# Shaping a minibinder for a Sphingobium DUF3168 protein

Picture a lysine standing on a beta sheet, a positive charge beside a patch of aromatic rings. It marked the site on our target, a DUF3168 domain-containing protein from Sphingobium. Every structure here was computed, and every verdict on binding came from a prediction about the interface, with nothing measured.

The target sequence was: MATNLDLTHAMRGKIMAALKADTALAAIVGSRIYPQAVPATPVYPFIKLGAAITTPLFIDGNDGTQYSAAVHCFTKKGDDPEVEAMTINSEIVRILNTMEVAAIGVSLTMDVTPRQAQVMQDGDADAFHGFVTFDANAS

The starting minibinder, 82 residues long, was: SRERELRVLLFELRDLISDYYFFRRFGFSRMAERVYEHVRDYYDYLERYFGDEEDPELRRELRRLLREAREVIEDYERRYRN

In silico complex, binder last:
């Protein structure tokens, strides 16, 4: 039987695999999709998977766990980095909506639902930050 | 189980601490603040409910991550709450 930590690892692994496998997304970011650490001087554009938060926190038992996180993208310079971030967000939403996450390690399934997609200008003056929040429910 | 819950929380806290410094480093202060709030919640919960952990390996890891979480809390509060 899978533990809550096992489900978290499996969910993140499935999300990383789906992002890395998509050819439309790879055409934009290449292989620059990072699960945790981003290089100190990253090449733009790139994607980072954010930390998972278990919601609701501390449920008795290990079934029916909901996890929340975000997929982040960062764009800088070029013709139109704001539009580039919007485009990356759109591809991420498509990928998350079409993921097949059945059978995550055991007889459990996971349903991934994107919630919000936003782009903001933040950080360096000419950098854009896109993010797509999502929930993942195991049942 | 209590041990399983602790291992999940420590894994998530480690990632939250890393995310805080990433967002802070790049100047994404709104995201850094939201991550700080999660770090603070995890710190308070772990201190309250797991502070008496007896397994030596888990206790060492817990103490390390709580120290790092406190550094995040102090860094954020010094920077944005003064």
């Amino acid at each position: 039987m899978a533990t809550n930590l096992d489900l978290t690892h499996a969910m993140r692994g499935k999300i990383m695999a789906a992002l890395k496998a998509d050819t439309a997304l790879a055409a934009i970011v290449g292989s620059r999709i990072y699960p945790q650490a981003v290089p100190a001087t990253p090449v733009y554009p790139f994607i980072k998977l954010g930390a998972a938060i278990t919601t609701p926190l501390f449920i008795d038992g290990n079934d029916g766990t909901q996890y929340s996180a975000a997929v982040h993208c960062f764009t800088k310079k070029g013709d139109d980095p704001e539009v580039e971030a919007m485009t990356i967000n759109s591809e991420i939403v498509r990928i998350l909506n079409t993921m097949e996450v059945a059978a995550i390690g055991v007889s459990l399934t996971m349903d991934v639902t994107p919630r919000q997609a936003q782009v903001m200008q933040d950080g360096d003056a000419d950098a854009f930050h896109g993010f797509v929040t999502f929930d993942a429910n195991a049942s | 189980s209590r041990e399983r819950e602790l291992r999940v929380l420590l894994f998530e806290l480690r990632d939250l601490i890393s995310d805080y410094y990433f967002f802070r480093r790049f100047g994404f202060s709104r995201m850094a603040e939201r991550v700080y709030e999660h770090v603070r919640d995890y710190y308070d919960y772990l201190e309250r409910y797991f502070g008496d952990e007896e397994d030596p390996e888990l206790r060492r890891e817990l103490r390390r991550l709580l120290r790092e979480a406190r550094e995040v809390i102090e860094d954020y509060e010094r920077r944005y709450r003064n």

The binder laid its first helix across that lysine, target K48, with a loop and a second helix alongside. A script chose the replacements, and each design was compared with the best so far, the working design. Residues below belong to the binder unless labelled as the target's.

## The aromatic patch and the helix flanks

We began with E5M+F22K+F28S. E5 had no steady partner, but F22 lay against target V38, F46, K48 and F74, and F28 against target F74, D122 and G123. The result was a large predicted loss, with no reliable placement of the binder. Removing both rings probably stripped away nonpolar packing, while putting a lysine beside the target's own.

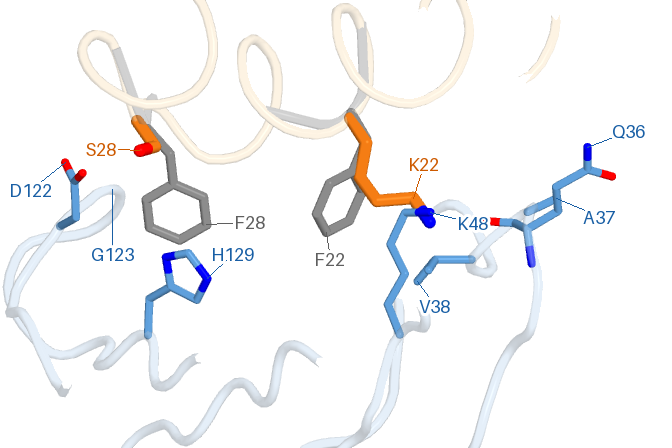
F22K+F28S laid onto the earlier pose near target V38, K48 and D122, with old side chains gray, new ones orange and target residues blue. Dashes in these pictures mark polar contacts in a single prediction; a bond that most other predictions lack is treated as absent in the text.

In V8L+Y36E, the valine had touched target N4 and L5, and the tyrosine had no lasting contact. This design was predicted to bind better and became the working design. L8 also reached target T54, whose backbone gained a hydrogen bond from Y42. The longer leucine may have filled space, though E36, away from the target, could also have contributed.

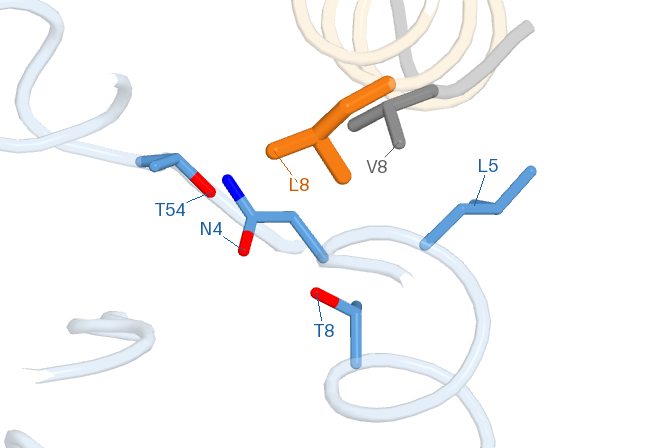
V8L beside target N4, L5, T8 and T54.

R34L+Y42L replaced an arginine that grazed target Q118 and F131, and that newly bonded tyrosine. By the model, it was far less likely to bind. L34 found no partner, and L42 rested on target T55. Leucine has no hydroxyl to offer, and L8, E12 and L16 also lost contacts around target I53 and T54, suggesting that this edge loosened.

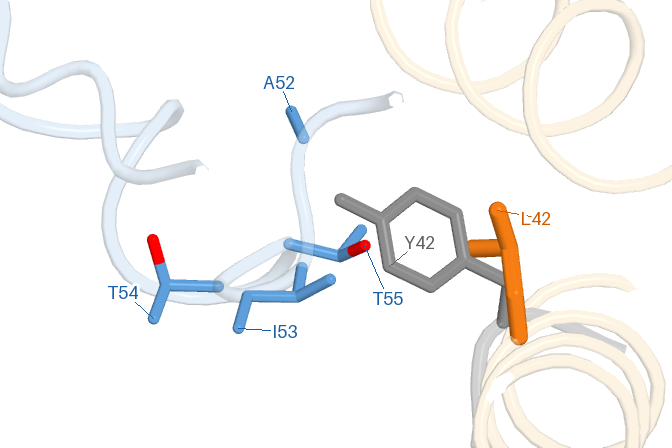
Y42L near target I53, T54 and T55.

## The central lysine and the neighbouring strand

Next came D19Q+F22I+R25Q. D19 had formed a salt bridge with target K48 and a hydrogen bond to the backbone of target A51; F22 covered the aromatic patch, and R25 brushed target V38 to A40. Predicted binding weakened sharply, and no trustworthy pose emerged. Losing both the charge and the ring beside the lysine was a plausible cause.

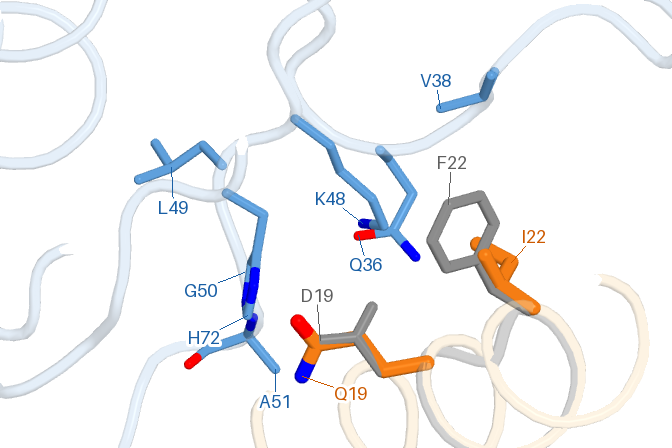
D19Q+F22I laid onto the earlier pose, near target V38, K48 and A51.

R4N+F11Y+E12Q changed residues touching target T3, target L5 and H9, and target A52 to T54, respectively. It brought a predicted gain and became the working design. N4 and Y11 kept their partners, Q12 still hydrogen-bonded to target T54, and Y42 and Y45 now met target L57. A neutral amide may have suited that uncharged stretch, but no replacement could claim the credit alone.

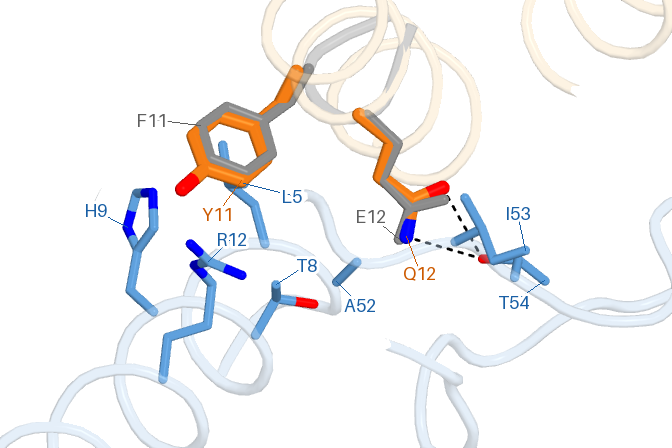
E12Q+F11Y among target L5, H9, A52, I53 and T54.

With D19S+F26V+D41F, we changed the lysine's partner, a ring on target P42, and an aspartate skimming target L57. The design was predicted to bind far worse. The binder shifted: S19 hardly reached target K48, and Q12 lost its hold, although V26 kept its contact and F41 found target T55 and I59. New packing apparently could not replace those polar anchors.

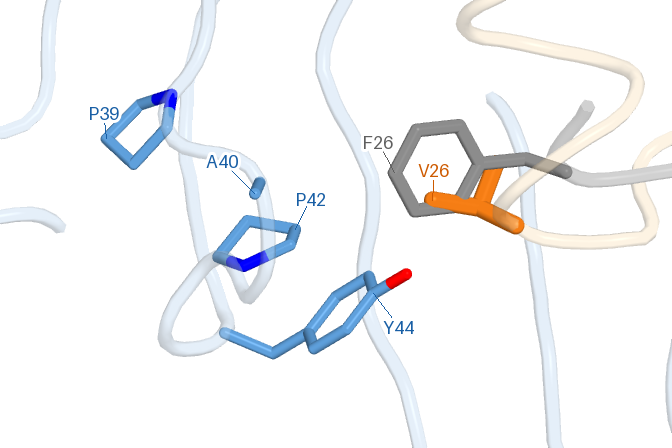
F26V near target A40, P42 and Y44.

Q12L+S29R+Y42W altered both residues bonded to target T54, plus a serine whose backbone bonded to target D122. A predicted loss followed. R29 kept that backbone bond, but L12 and W42 made only packing contacts, the former with target A52 and I59, the latter with target T55 and P56. Losing the bonds to the threonine was the likely cost.

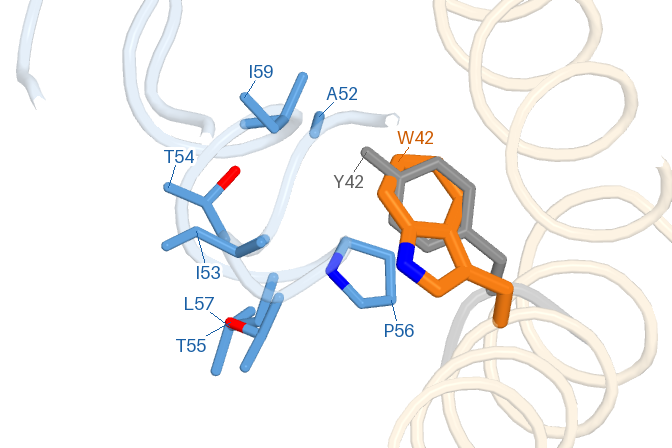
Y42W near target T54, T55, P56 and L57.

Q12E+Y42L revisited the same pair, which had also flanked target I53. This was predicted to weaken binding. E12 still bonded to target T54, whereas L42 had no steady contact. Since glutamate had served here earlier, suspicion fell mainly on the missing tyrosine, though the restored charge might have mattered too.

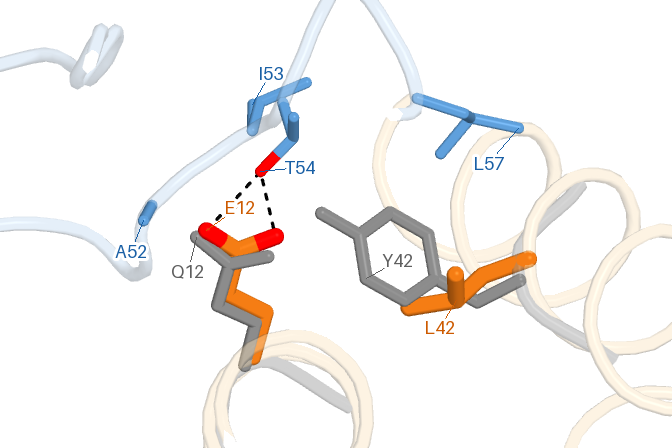
Q12E+Y42L around target A52, I53, T54 and L57.

## Along the first helix

L8Q+F22S+F28A replaced the leucine on target N4, L5 and T8, along with both rings on target F74. The model made this design less likely to bind. It adopted a different pose, with Q8 unengaged and S22 and A28 only skimming the sheet. Such small side chains presumably could not cover the aromatic patch.

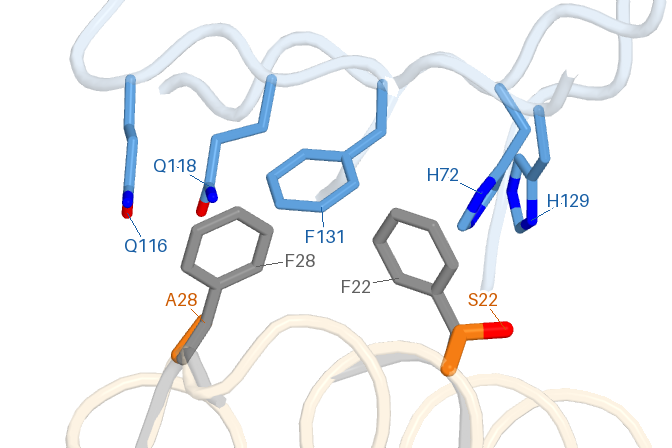
F22S+F28A near target H72, Q116, Q118, H129 and F131, with the old binder laid onto the new pose.

In Y11M+D15N+D19Y, Y11 had rested on target L5 and H9, D15 had bonded to target Q36, and D19 had paired with target K48. The predicted loss was large, and the binder could not be placed with confidence. A bulky, uncharged tyrosine probably fitted poorly where aspartate had satisfied both lysine and backbone.

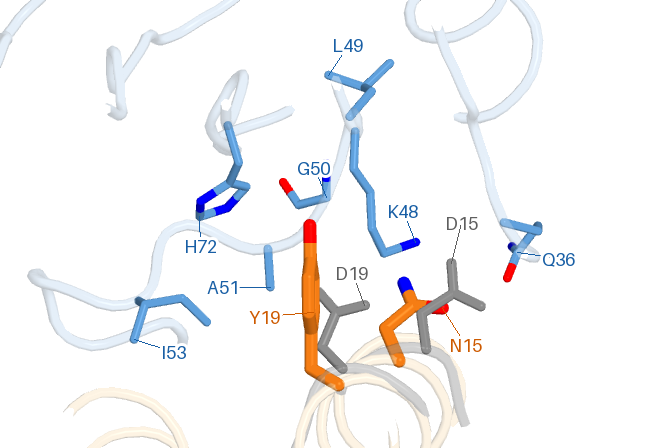
D19Y+D15N near target Q36, K48 and A51.

L9Q+D15E+L16V changed a light contact with target L57, the bond to target Q36, and a leucine spanning target A51 and I53. It was predicted to bind worse. Q9 grazed target P56, E15 traded its bond for a salt bridge with target R12, and V16 reached only the alanine. The new charge pair apparently did not make up for the lost contacts.

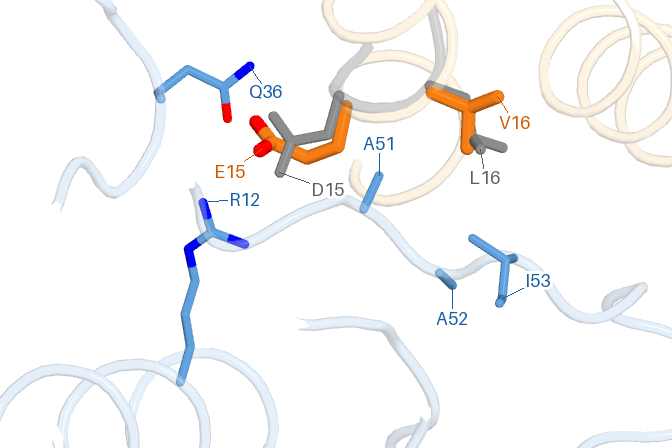
D15E+L16V near target R12, Q36, A51 and I53.

Then came D15N+S18G+F26M. D15 had engaged target Q36 and A51, S18 had no steady partner, and F26 sat on target P42. This combination was predicted to strengthen binding, and we carried it forward as the working design. N15 lay against target Q36 and bonded to it through its own backbone, while G18 and M26 made only glancing contacts. Elsewhere, Y11 bonded to target R12, R25 to the backbone of target A40, and E5 reached target G61. The binder may have settled more snugly, though no single cause was isolated.

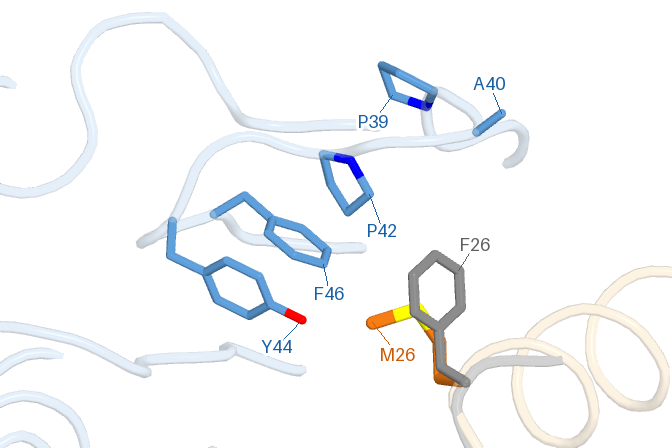
F26M near target P42, Y44 and F46.

## The strand and the surrounding loops

Q12I+R25V replaced the side chains bonded to target T54 and the backbone of target A40. Binding was predicted to be much weaker. I12 touched only target A52, V25 lost contact, and E5 left target G61 and N62. Neither nonpolar side chain could supply the old hydrogen bond, which probably explained the drop.

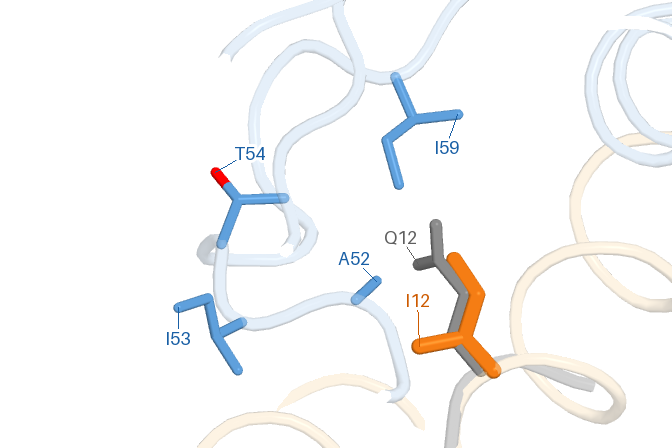
Q12I near target A52, I53 and T54.

R25L+R30E+D41S changed that same arginine, another whose backbone bonded to target D122, and the aspartate near target L57. This gave a predicted loss. L25 and S41 had no steady partners, and E30 lay on target M120 without the backbone bond. Lost hydrogen bonds, and perhaps repulsion from target D122, could account for it.

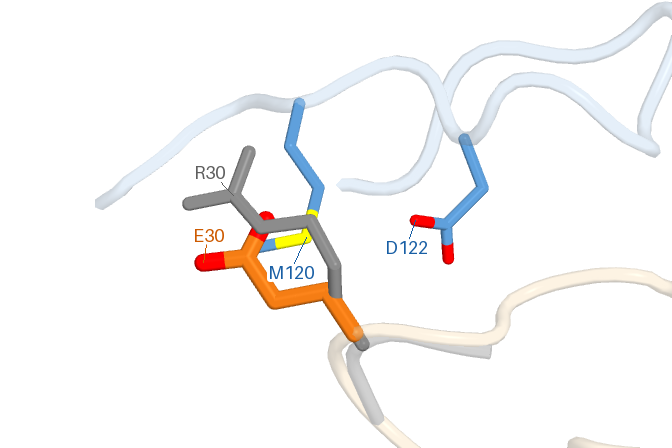
R30E beside target M120 and D122.

In N4D+L16F+L46S, the asparagine had touched target T3 and N4, L16 had covered target A51 and I53, and L46 had no steady contact. By the model, binding became less likely. F16 added target A52, while D4 kept only target T3 and E5 lost its loop contacts. These changes did not clearly explain the result; serine at 46 might have weakened the binder's own fold.

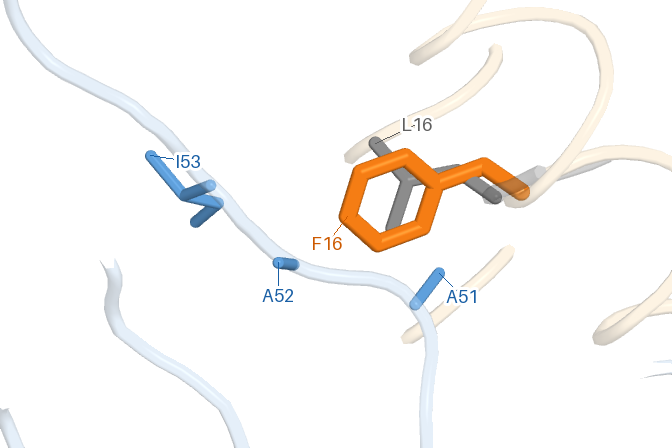
L16F against target A51, A52 and I53.

Q12I+M26T replaced the glutamine bonded to target T54 and a methionine brushing target Y44 and F46. It was far less likely to bind, by the model. I12 again kept only target A52, while T26 and its neighbours turned toward target A125. Isoleucine at 12 had now accompanied a large predicted loss with different companions, making it the likelier cause.

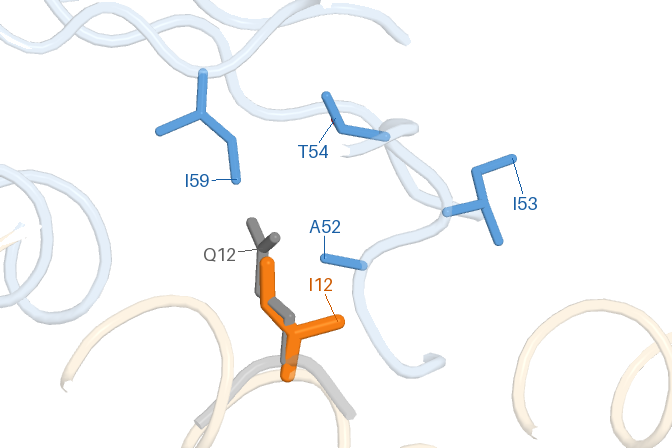
Q12I beside target A52, T54 and I59.

L16K+R30I changed the leucine over target A51 and I53 and the arginine at target D122. It was predicted to weaken binding greatly. I30 preserved the backbone bond, but K16 lost the isoleucine, and E5 again left its loop. A charge probably sat badly on that nonpolar surface.

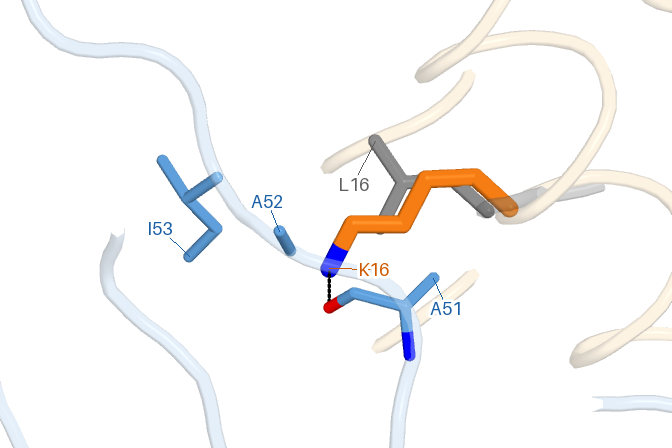
L16K near target A51, A52 and I53.

## The whole interface

The best design overall combined R4N+V8L+F11Y+E12Q+D15N+S18G+F26M+Y36E. It was predicted to bind far better than the start, with a confidently modelled interface.

Its sequence was: SRENELRLLLYQLRNLIGDYYFFRRMGFSRMAERVEEHVRDYYDYLERYFGDEEDPELRRELRRLLREAREVIEDYERRYRN

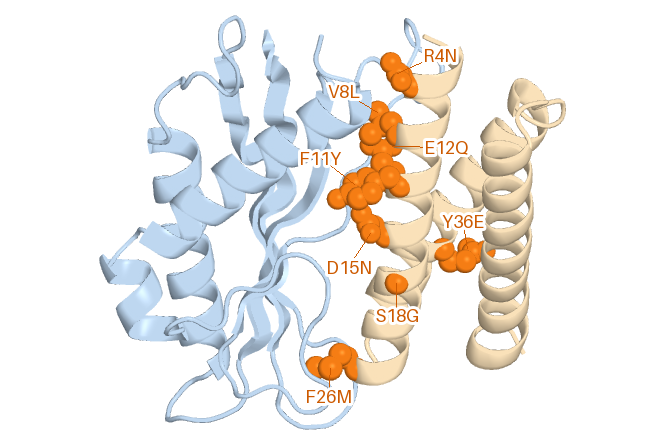
The final complex, with the target pale blue, the binder pale orange and side chains that differ from the start as orange spheres.

Since replacements always came in groups, the lessons remained inferences. The predictions favored aspartate at 19, pairing with target K48 and the backbone of target A51, and phenylalanines at 22 and 28 over the patch around target F74. Along the strand, they favored glutamine at 12 and tyrosine at 42 for hydrogen bonds to target T54, with leucine at 16 on target A51 and I53. At the edges, they favored leucine at 8, tyrosine at 11, asparagine at 15, and arginine at 25 reaching the backbone of target A40.

They disfavored removing the charge at 19 or the rings at 22 and 28, putting nonpolar side chains at 12 or 25, replacing the tyrosine at 42, and placing a charge at 16.